Researcher: An arginine on one strand of ComGG, a competence protein from Bacillus subtilis, meets both chains of this antibody Fv.

The target sequence is: QYISRCMFEKETKELYIGENLLQNGVLLSIRHVLEERKGQEGTQQFLYGRVSYYIHDTSIKEQKEINLRVSTDSGTERTAQIVFDQKQKKLLRWTE

The starting design is: VH: QVQLQESGPGLVKPSQTLSLTCSFSGFLLNNPAIAVGWIRQPSGKGLEWLAYIDYRDKKYYNPSLKSRLTISKDTSKNQVSLKITSVTAADTAVYFCARSYSFRLDYWGQGTLVTVSS VL: DIQMTQSTSSLSASVGDRVTITCRASQRINGFLAWYQQKPGKAVKLLIYYASTLGSGVPSRFSGSGSGTDYTLTISSLQQEDFATYFCQQSANLPETFGQGTKLEIK

The predicted pose of the binder on its target:
């Protein structure tokens, strides 16, 4: 009973950390596109993990395809792909 | 200008510890995009990632070998080392040191052959 | 672990041919895929990363494509120096894993 509750709490914390890192990665990559920063990639270390992203041009000039990878310090890894329209400032698609 | 060079013992007896050193130049291990790691290739076979070490000294190991691997770095010498304990014939391979830059292995050493044999 | 499969282990072609090498991941890797060229006695060379971006100094005859689980490396006009073994590699999850390789033999 106690062991099961401890494992559930640990898994829930890891899920929140992973989700928080992914959201931060999305925000960082969108900022990169909107600020027209040099380069097509970025990596940022956070307290509980790391995010990396890569920005691809698409056939639609204002739309960027961004691939994200997050890694928690405890070893959970997630990836996502988003499509962002920099003119409309709108997230068009999110695939995990 | 980025270069990595492996050095190792050539021959190691079973049950002993294999020690490898990677000396690199042309970059520093100083930001979150960069890691240095080890990949091996048994003769005629595919590549197997073993370990990375990053700028914070965080270590990443292939789970299939984790209990036998130790990666470390000496920042003052631009060196990364790998130890593999309790070696067997299955550890016979060419060992490569490589730089990971944002999850791509953009520079590799030439590799060093390690043979585990009595 | 993510398994990477290159269904063709060996491929023969002539100089000037268009060659396509395929790689499949056992789960979605969202474009975190690289291609490497290995020649005997030489350091392994990065060709393509993030599925489609050319590595530094890589000739434009090399290109990569794919998404999700299915990826391809294309050589648009094969040259003599392209005789090598080609590996795909996923970097979506640790352990990073490689395909078994496709050996390209030039006739």
């Amino acid at each position: 009973q106690y062991i099961s509750r401890c494992m559930f709490e640990k898994e829930t914390k890891e899920l929140y950390i992973g989700e928080n890192l992914l959201q931060n990665g999305v925000l960082l990559s969108i900022r990169h596109v909107l600020e027209e920063r040099k380069g097509q990639e970025g990596t940022q270390q956070f307290l509980y993990g790391r995010v990396s992203y890569y920005i691809h041009d698409t056939s639609i000039k204002e739309q960027k395809e961004i691939n994200l990878r997050v890694s928690t310090d405890s070893g959970t890894e997630r990836t996502a792909q988003i499509v962002f329209d920099q003119k409309q400032k709108k997230l068009l698609r999110w695939t995990e | 200008q980025v270069q990595l060079q492996e050095s190792g013992p050539g021959l190691v007896k079973p049950s002993q510890t294999l020690s490898l050193t990677c000396s690199f130049s042309g970059f520093l291990l100083n930001n979150p995009a960069i890691a240095v790691g080890w990949i091996r290739q048994p003769s005629g076979k595919g590549l197997e990632w073993l370990a990375y070490i990053d700028y914070r000294d965080k270590k990443y190991y292939n789970p299939s070998l984790k209990s036998r691997l130790t990666i470390s770095k000496d920042t003052s010498k631009n060196q990364v080392s790998l130890k593999i304990t309790s070696v067997t014939a299955a550890d016979t391979a060419v060992y490569f040191c490589a730089r990971s830059y944002s999850f791509r292995l953009d520079y590799w050493g030439q590799g060093t052959l390690v043979t585990v044999s009595s | 672990d993510i398994q990477m499969t290159q269904s063709t282990s060996s491929l023969s072609a002539s100089v000037g041919d268009r060659v396509t090498i395929t790689c499949r991941a056992s789960q979605r890797i969202n474009g975190f895929l690289a291609w490497y060229q290995q020649k005997p006695g030489k350091a392994v060379k990065l060709l393509i990363y993030y599925a489609s971006t050319l590595g530094s100094g890589v000739p434009s005859r090399f290109s990569g494509s794919g998404s999700g689980t299915d990826y391809t490396l294309t050589i648009s006009s094969l040259q003599q120096e392209d005789f090598a073994t080609y590996f795909c590699q996923q970097s979506a999850n640790l352990p990073e894993t490689f395909g078994q390789g496709t050996k390209l033999e030039i006739k």

How should I read the results?

Modeller: Structures and binding outcomes alike are predictions, with no affinity measurements behind them. Numbering is sequential along each chain. Binder residues are marked heavy or light; unmarked ones, like that arginine, R69, are the target's. Each round is compared with the template, the best design so far.

Researcher: Does heavy P32Q bind better or worse than the starting design?

Modeller: About the same, by prediction, so the template stays. This CDR-H1 proline rests against T43 and Q45. Glutamine hydrogen-bonds to their backbones and adds a backbone bond with R50, but heavy D54 loses its salt bridge to R50, perhaps cancelling the benefit.

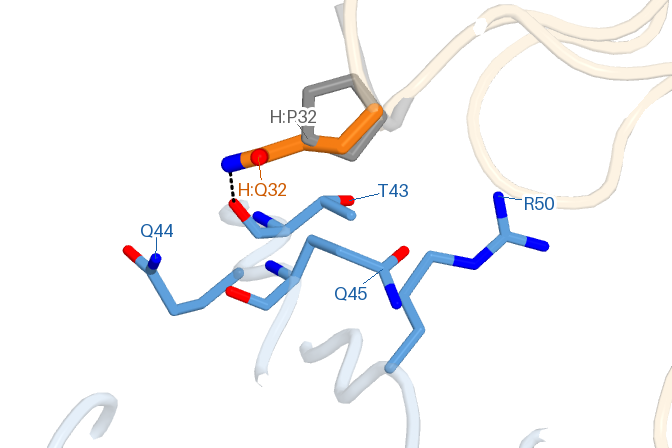
Heavy P32Q near T43, Q45 and R50, with the old side chain gray, the new one orange and target residues blue. Only one of the repeated predictions is pictured each time, with dashes for its possible hydrogen bonds; the discussion ignores those that don't recur across predictions.

Researcher: Could light N93L weaken the interaction, or strengthen it?

Modeller: It likely weakens it slightly and is dropped. The CDR-L3 asparagine only grazes R69 and E77. Leucine settles against E77, but the heavy R56 salt bridge to D73 and the heavy S102 hydrogen bond to T43 disappear.

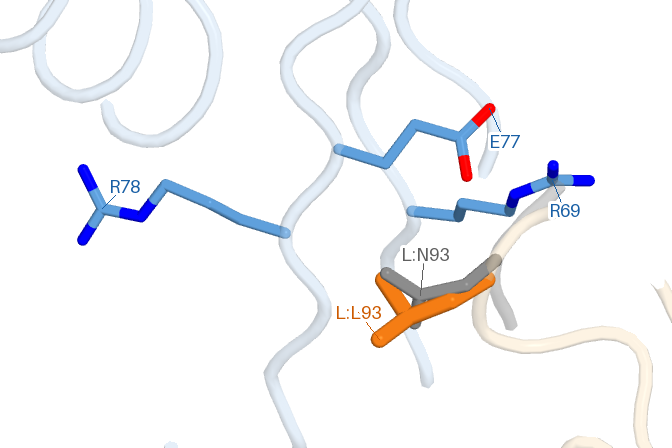
Light N93L beside R69, E77 and R78.

Researcher: Is heavy R56H with light R28T, A92Q and N93V worth it?

Modeller: Probably not; binding is predicted to fall sharply. In the template, heavy R56 pairs with D73, light R28 bonds to the E96 backbone, and light A92 makes a backbone bond with R69. The variant cannot be placed reliably, and no single mutation can be blamed.

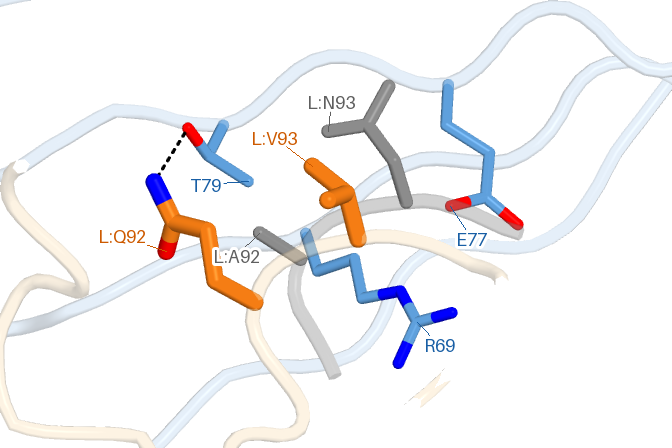
Light A92Q and N93V with R69, E77 and T79.

Researcher: Is heavy P32D tighter or looser?

Modeller: Tighter, as modelled, and it becomes the template. Aspartate trades proline's contacts with T43 and Q45 for a salt bridge, packing and a backbone bond with R50. Neutral glutamine makes that backbone bond without a gain, so the charge probably helps, even though heavy R56 loses D73 and sits near the like-charged R50.

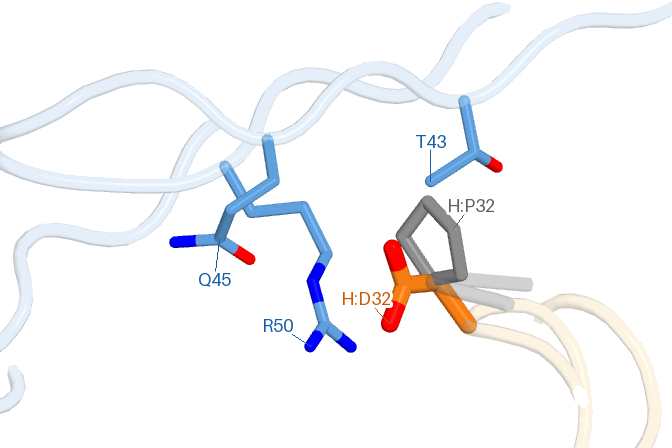
Heavy P32D with T43, Q45 and R50.

Researcher: What does heavy D32P with light G31N, Y50V and L94Y do?

Modeller: It strengthens predicted binding slightly, and all four carry forward. In CDR-L2, light Y50 lies against Y54 and makes a backbone bond with H56; valine packs against both and N67. Heavy P32 gives up the R50 salt bridge, while heavy Y60 gains a hydrogen bond there. Light N31 only skims E65, N67 and Q81, and light Y94 keeps leucine's E77 contacts. This round cannot apportion credit.

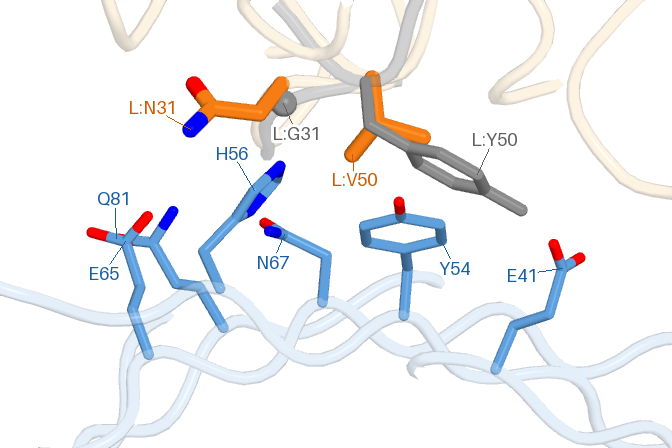
Light Y50V and G31N near Y54, H56, E65, N67 and Q81.

Researcher: Say we engineer light V50Y. Gain, loss or no real change?

Modeller: A large computed loss, so valine stays. Tyrosine regains its backbone bond with H56 but loses valine's packing against H56 and N67, and heavy F103 leaves Y53 and Y54. This lone reversal suggests that a compact, branched side chain fits here better than a long aromatic one.

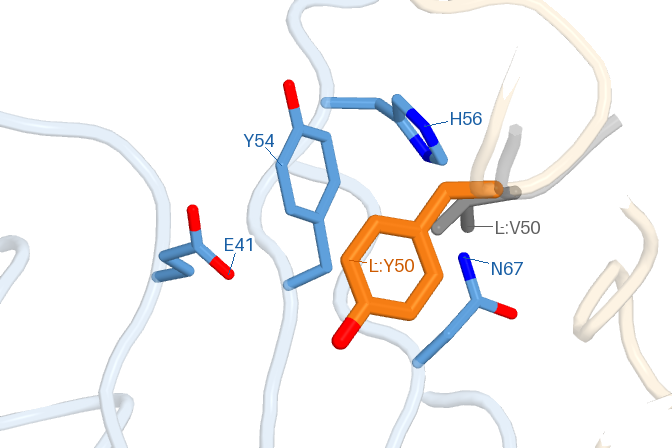
Light V50Y with Y54, H56 and N67.

Researcher: I'm considering ordering heavy F103P with light Y94L. Better or worse?

Modeller: Slightly better in predicted binding, making this the template. In CDR-H3, phenylalanine spans S52, Y53 and Y54, whereas proline touches only Y54. Neighbouring heavy S102 exchanges its T43 hydrogen bond for bonds to S52 and Y54, possibly because proline restrains the loop. Light L94 keeps the same E77 contacts as tyrosine, though neither mutation is isolated.

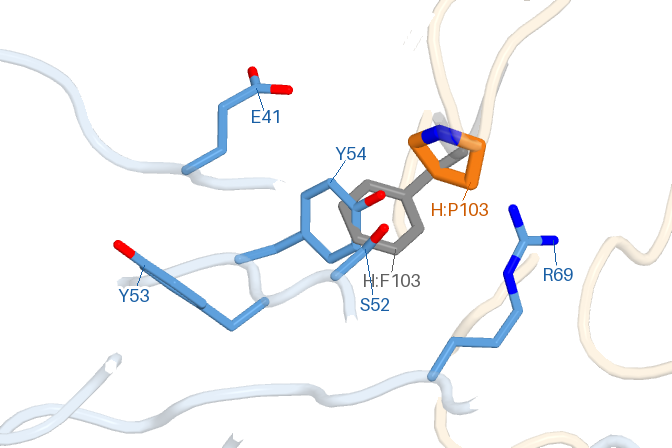
Heavy F103P with S52, Y53, Y54 and R69.

Researcher: Could heavy S102F with light F32W shift the interaction?

Modeller: Yes, it is expected to weaken it, so neither is kept. Phenylalanine lies against S52 and R69 but lacks the hydroxyl with which serine bonds to S52, Y54 and R69. In CDR-L1, tryptophan keeps most contacts of light F32, swaps Y54 for Y53 and bonds to the L68 backbone. Lost polar contacts or added bulk could be responsible.

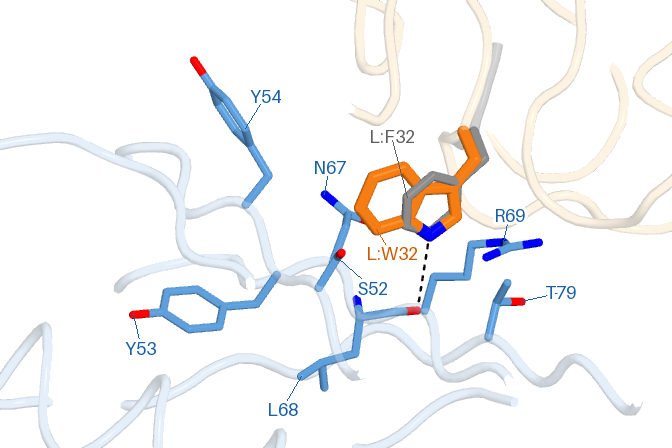
Light F32W among Y53, Y54, N67, L68, R69 and T79.

Researcher: Is heavy P103H with light N31G worth making?

Modeller: Probably not; predicted binding drops. Histidine leaves Y54 to hydrogen-bond with S52 and touch R69, while the heavy R56 link to D73 and the heavy Y60 link to R50 go. Light position 31 has little contact either way, but glycine could loosen its loop, so the cause remains open.

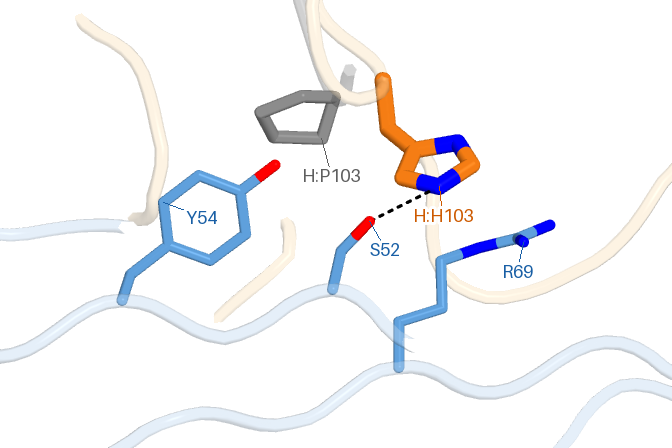
Heavy P103H beside S52, Y54 and R69.

Researcher: Is light F32V with light V50S a tighter or looser binder?

Modeller: Far looser, by prediction, with no dependable bound structure. In the template, light F32 covers Y54, N67, L68, R69 and T79, and light V50 shares Y54 and N67. Shrinking one and making the other polar plausibly strips away that shared packing.

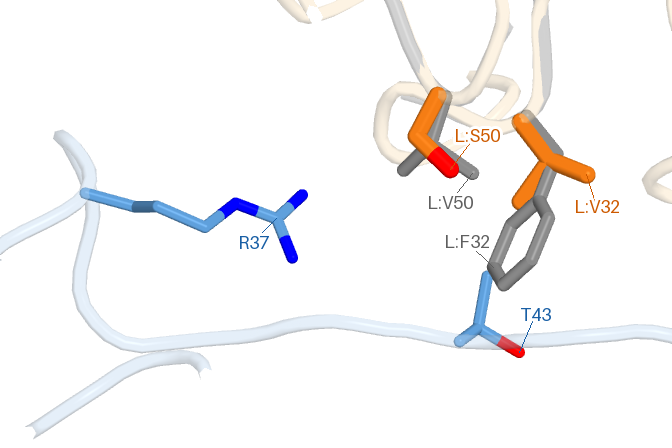
Light F32V and V50S, with the old binder laid onto the new pose, near R37 and T43.

Researcher: What does light S91Y do to binding?

Modeller: It greatly weakens modelled binding and is set aside. This CDR-L3 position keeps its backbone bond with R69, but heavy S102 loses hydrogen bonds to S52 and Y54. The larger ring may crowd its neighbours, although the contacts alone do not explain so large a drop.

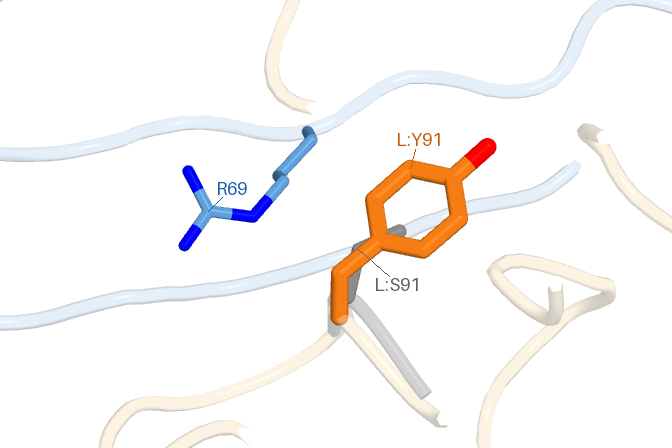
Light S91Y beside R69.

Researcher: Say we introduce heavy P103L and light T53Q. Gain, loss or neither?

Modeller: No real change is predicted, so the template stands. Leucine keeps Y54 and adds R69, while glutamine in CDR-L2 keeps threonine's hydrogen bond to H56 and adds packing. Heavy S102 again loses bonds to S52 and Y54 but gains one to E41, suggesting those bonds can be compensated for.

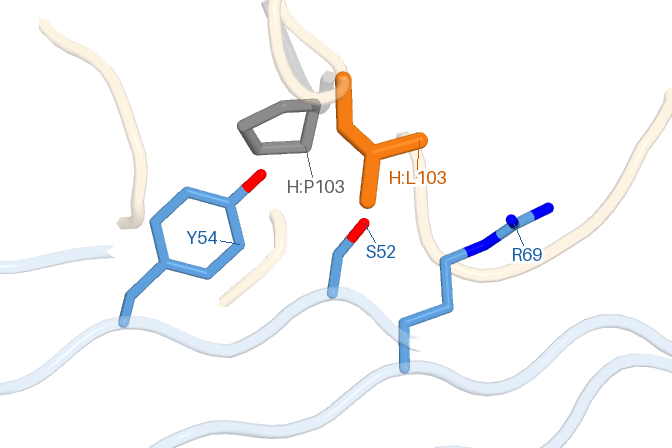
Heavy P103L with S52, Y54 and R69.

Researcher: Does light F32V alone bind better or worse?

Modeller: Far worse, as computed. The binder adopts a different pose, with valine against Q44 and F46, away from the N67 to R69 stretch. Valine is hydrophobic too, so the broad aromatic face is probably what anchors the template.

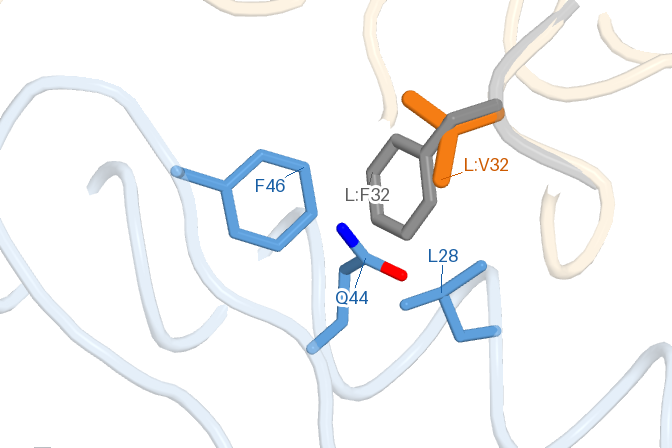
Light F32V, with the old binder laid onto the new pose, near L28, Q44 and F46.

Researcher: Could light N30R strengthen or weaken the interaction?

Modeller: It is predicted to weaken it greatly. This CDR-L1 asparagine bonds to both backbone and side chain of T79. Arginine keeps those bonds and also reaches N67, A80 and E96, while heavy P32 loses T43 and heavy S102 loses bonds to S52 and Y54. These contacts do not readily account for the size of the loss.

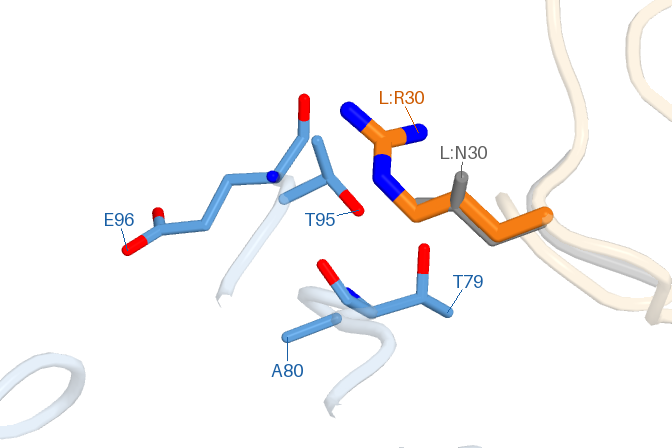
Light N30R with T79, A80, T95 and E96.

Researcher: What about heavy P32Y, A33H and Y101N with light F32V? Worth it?

Modeller: Probably not; a steep fall in binding is predicted, and no trustworthy pose emerges. In the template, heavy P32 and A33 rest on T43, and heavy Y101 hardly reaches E41. Light F32V is very damaging alone, so little can be concluded about the heavy mutations.

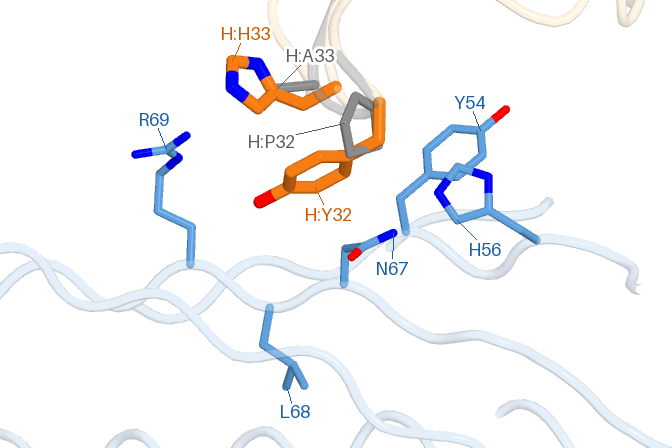
Heavy P32Y and A33H, with the old binder laid onto the new pose, near Y54, H56, N67 and R69.

Researcher: Is light F32S with light S91D tighter or looser?

Modeller: Much looser, by prediction, and its placement is uncertain. Both original residues contact R69, through packing and a backbone bond respectively. Aspartate could in principle pair with arginine, but any such benefit apparently fails to make up for losing the ring.

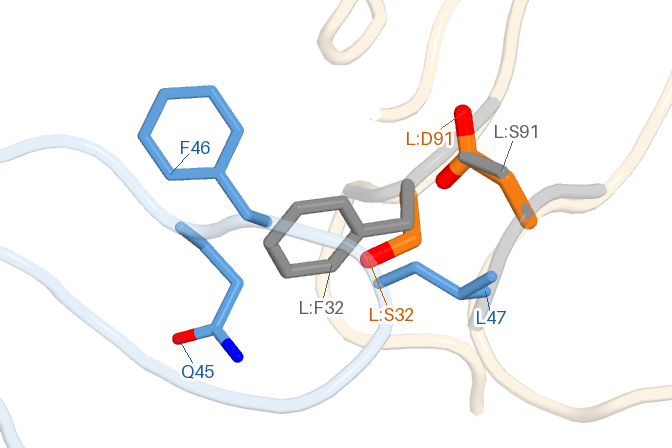
Light F32S and S91D, with the old binder laid onto the new pose, near Q45, F46 and L47.

Researcher: Which design comes out best overall?

Modeller: The template from round seven, predicted to bind far better than the start. It carries heavy F103P, light G31N and light Y50V.

Its sequence is: VH: QVQLQESGPGLVKPSQTLSLTCSFSGFLLNNPAIAVGWIRQPSGKGLEWLAYIDYRDKKYYNPSLKSRLTISKDTSKNQVSLKITSVTAADTAVYFCARSYSPRLDYWGQGTLVTVSS VL: DIQMTQSTSSLSASVGDRVTITCRASQRINNFLAWYQQKPGKAVKLLIYVASTLGSGVPSRFSGSGSGTDYTLTISSLQQEDFATYFCQQSANLPETFGQGTKLEIK

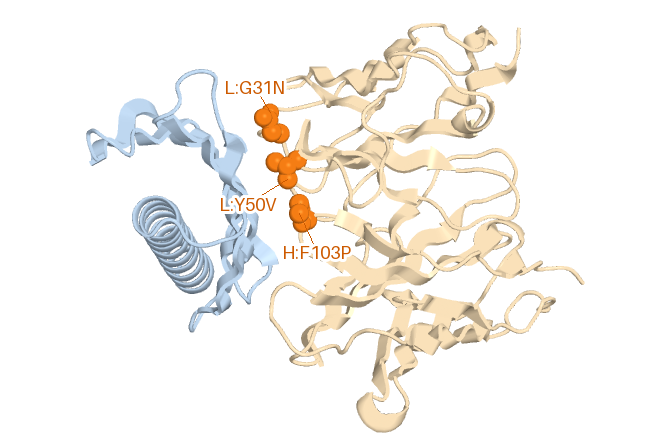
The final complex, with the target pale blue, the binder pale orange and side chains that differ from the start as orange spheres.

Researcher: What does this target want from a binder?

Modeller: The predictions favor close packing over the strands around Y54, N67 and R69, with phenylalanine at light 32 and compact valine at light 50. They also favor small serine at light 91, beside R69, and asparagine at light 30, on T79.

Less firmly, they favor a hydrogen-bonding serine at heavy 102, next to proline or leucine at heavy 103. Aspartate at heavy 32 helps an earlier template but is untested in the final one. Around this core, the final model pairs heavy D54 with R50, heavy R56 with D73, heavy R104 with E41 and light E96 with R69.

The predictions argue against shrinking light F32, placing tyrosine at light 50 or 91, or putting arginine at light 30, however many new contacts it offers.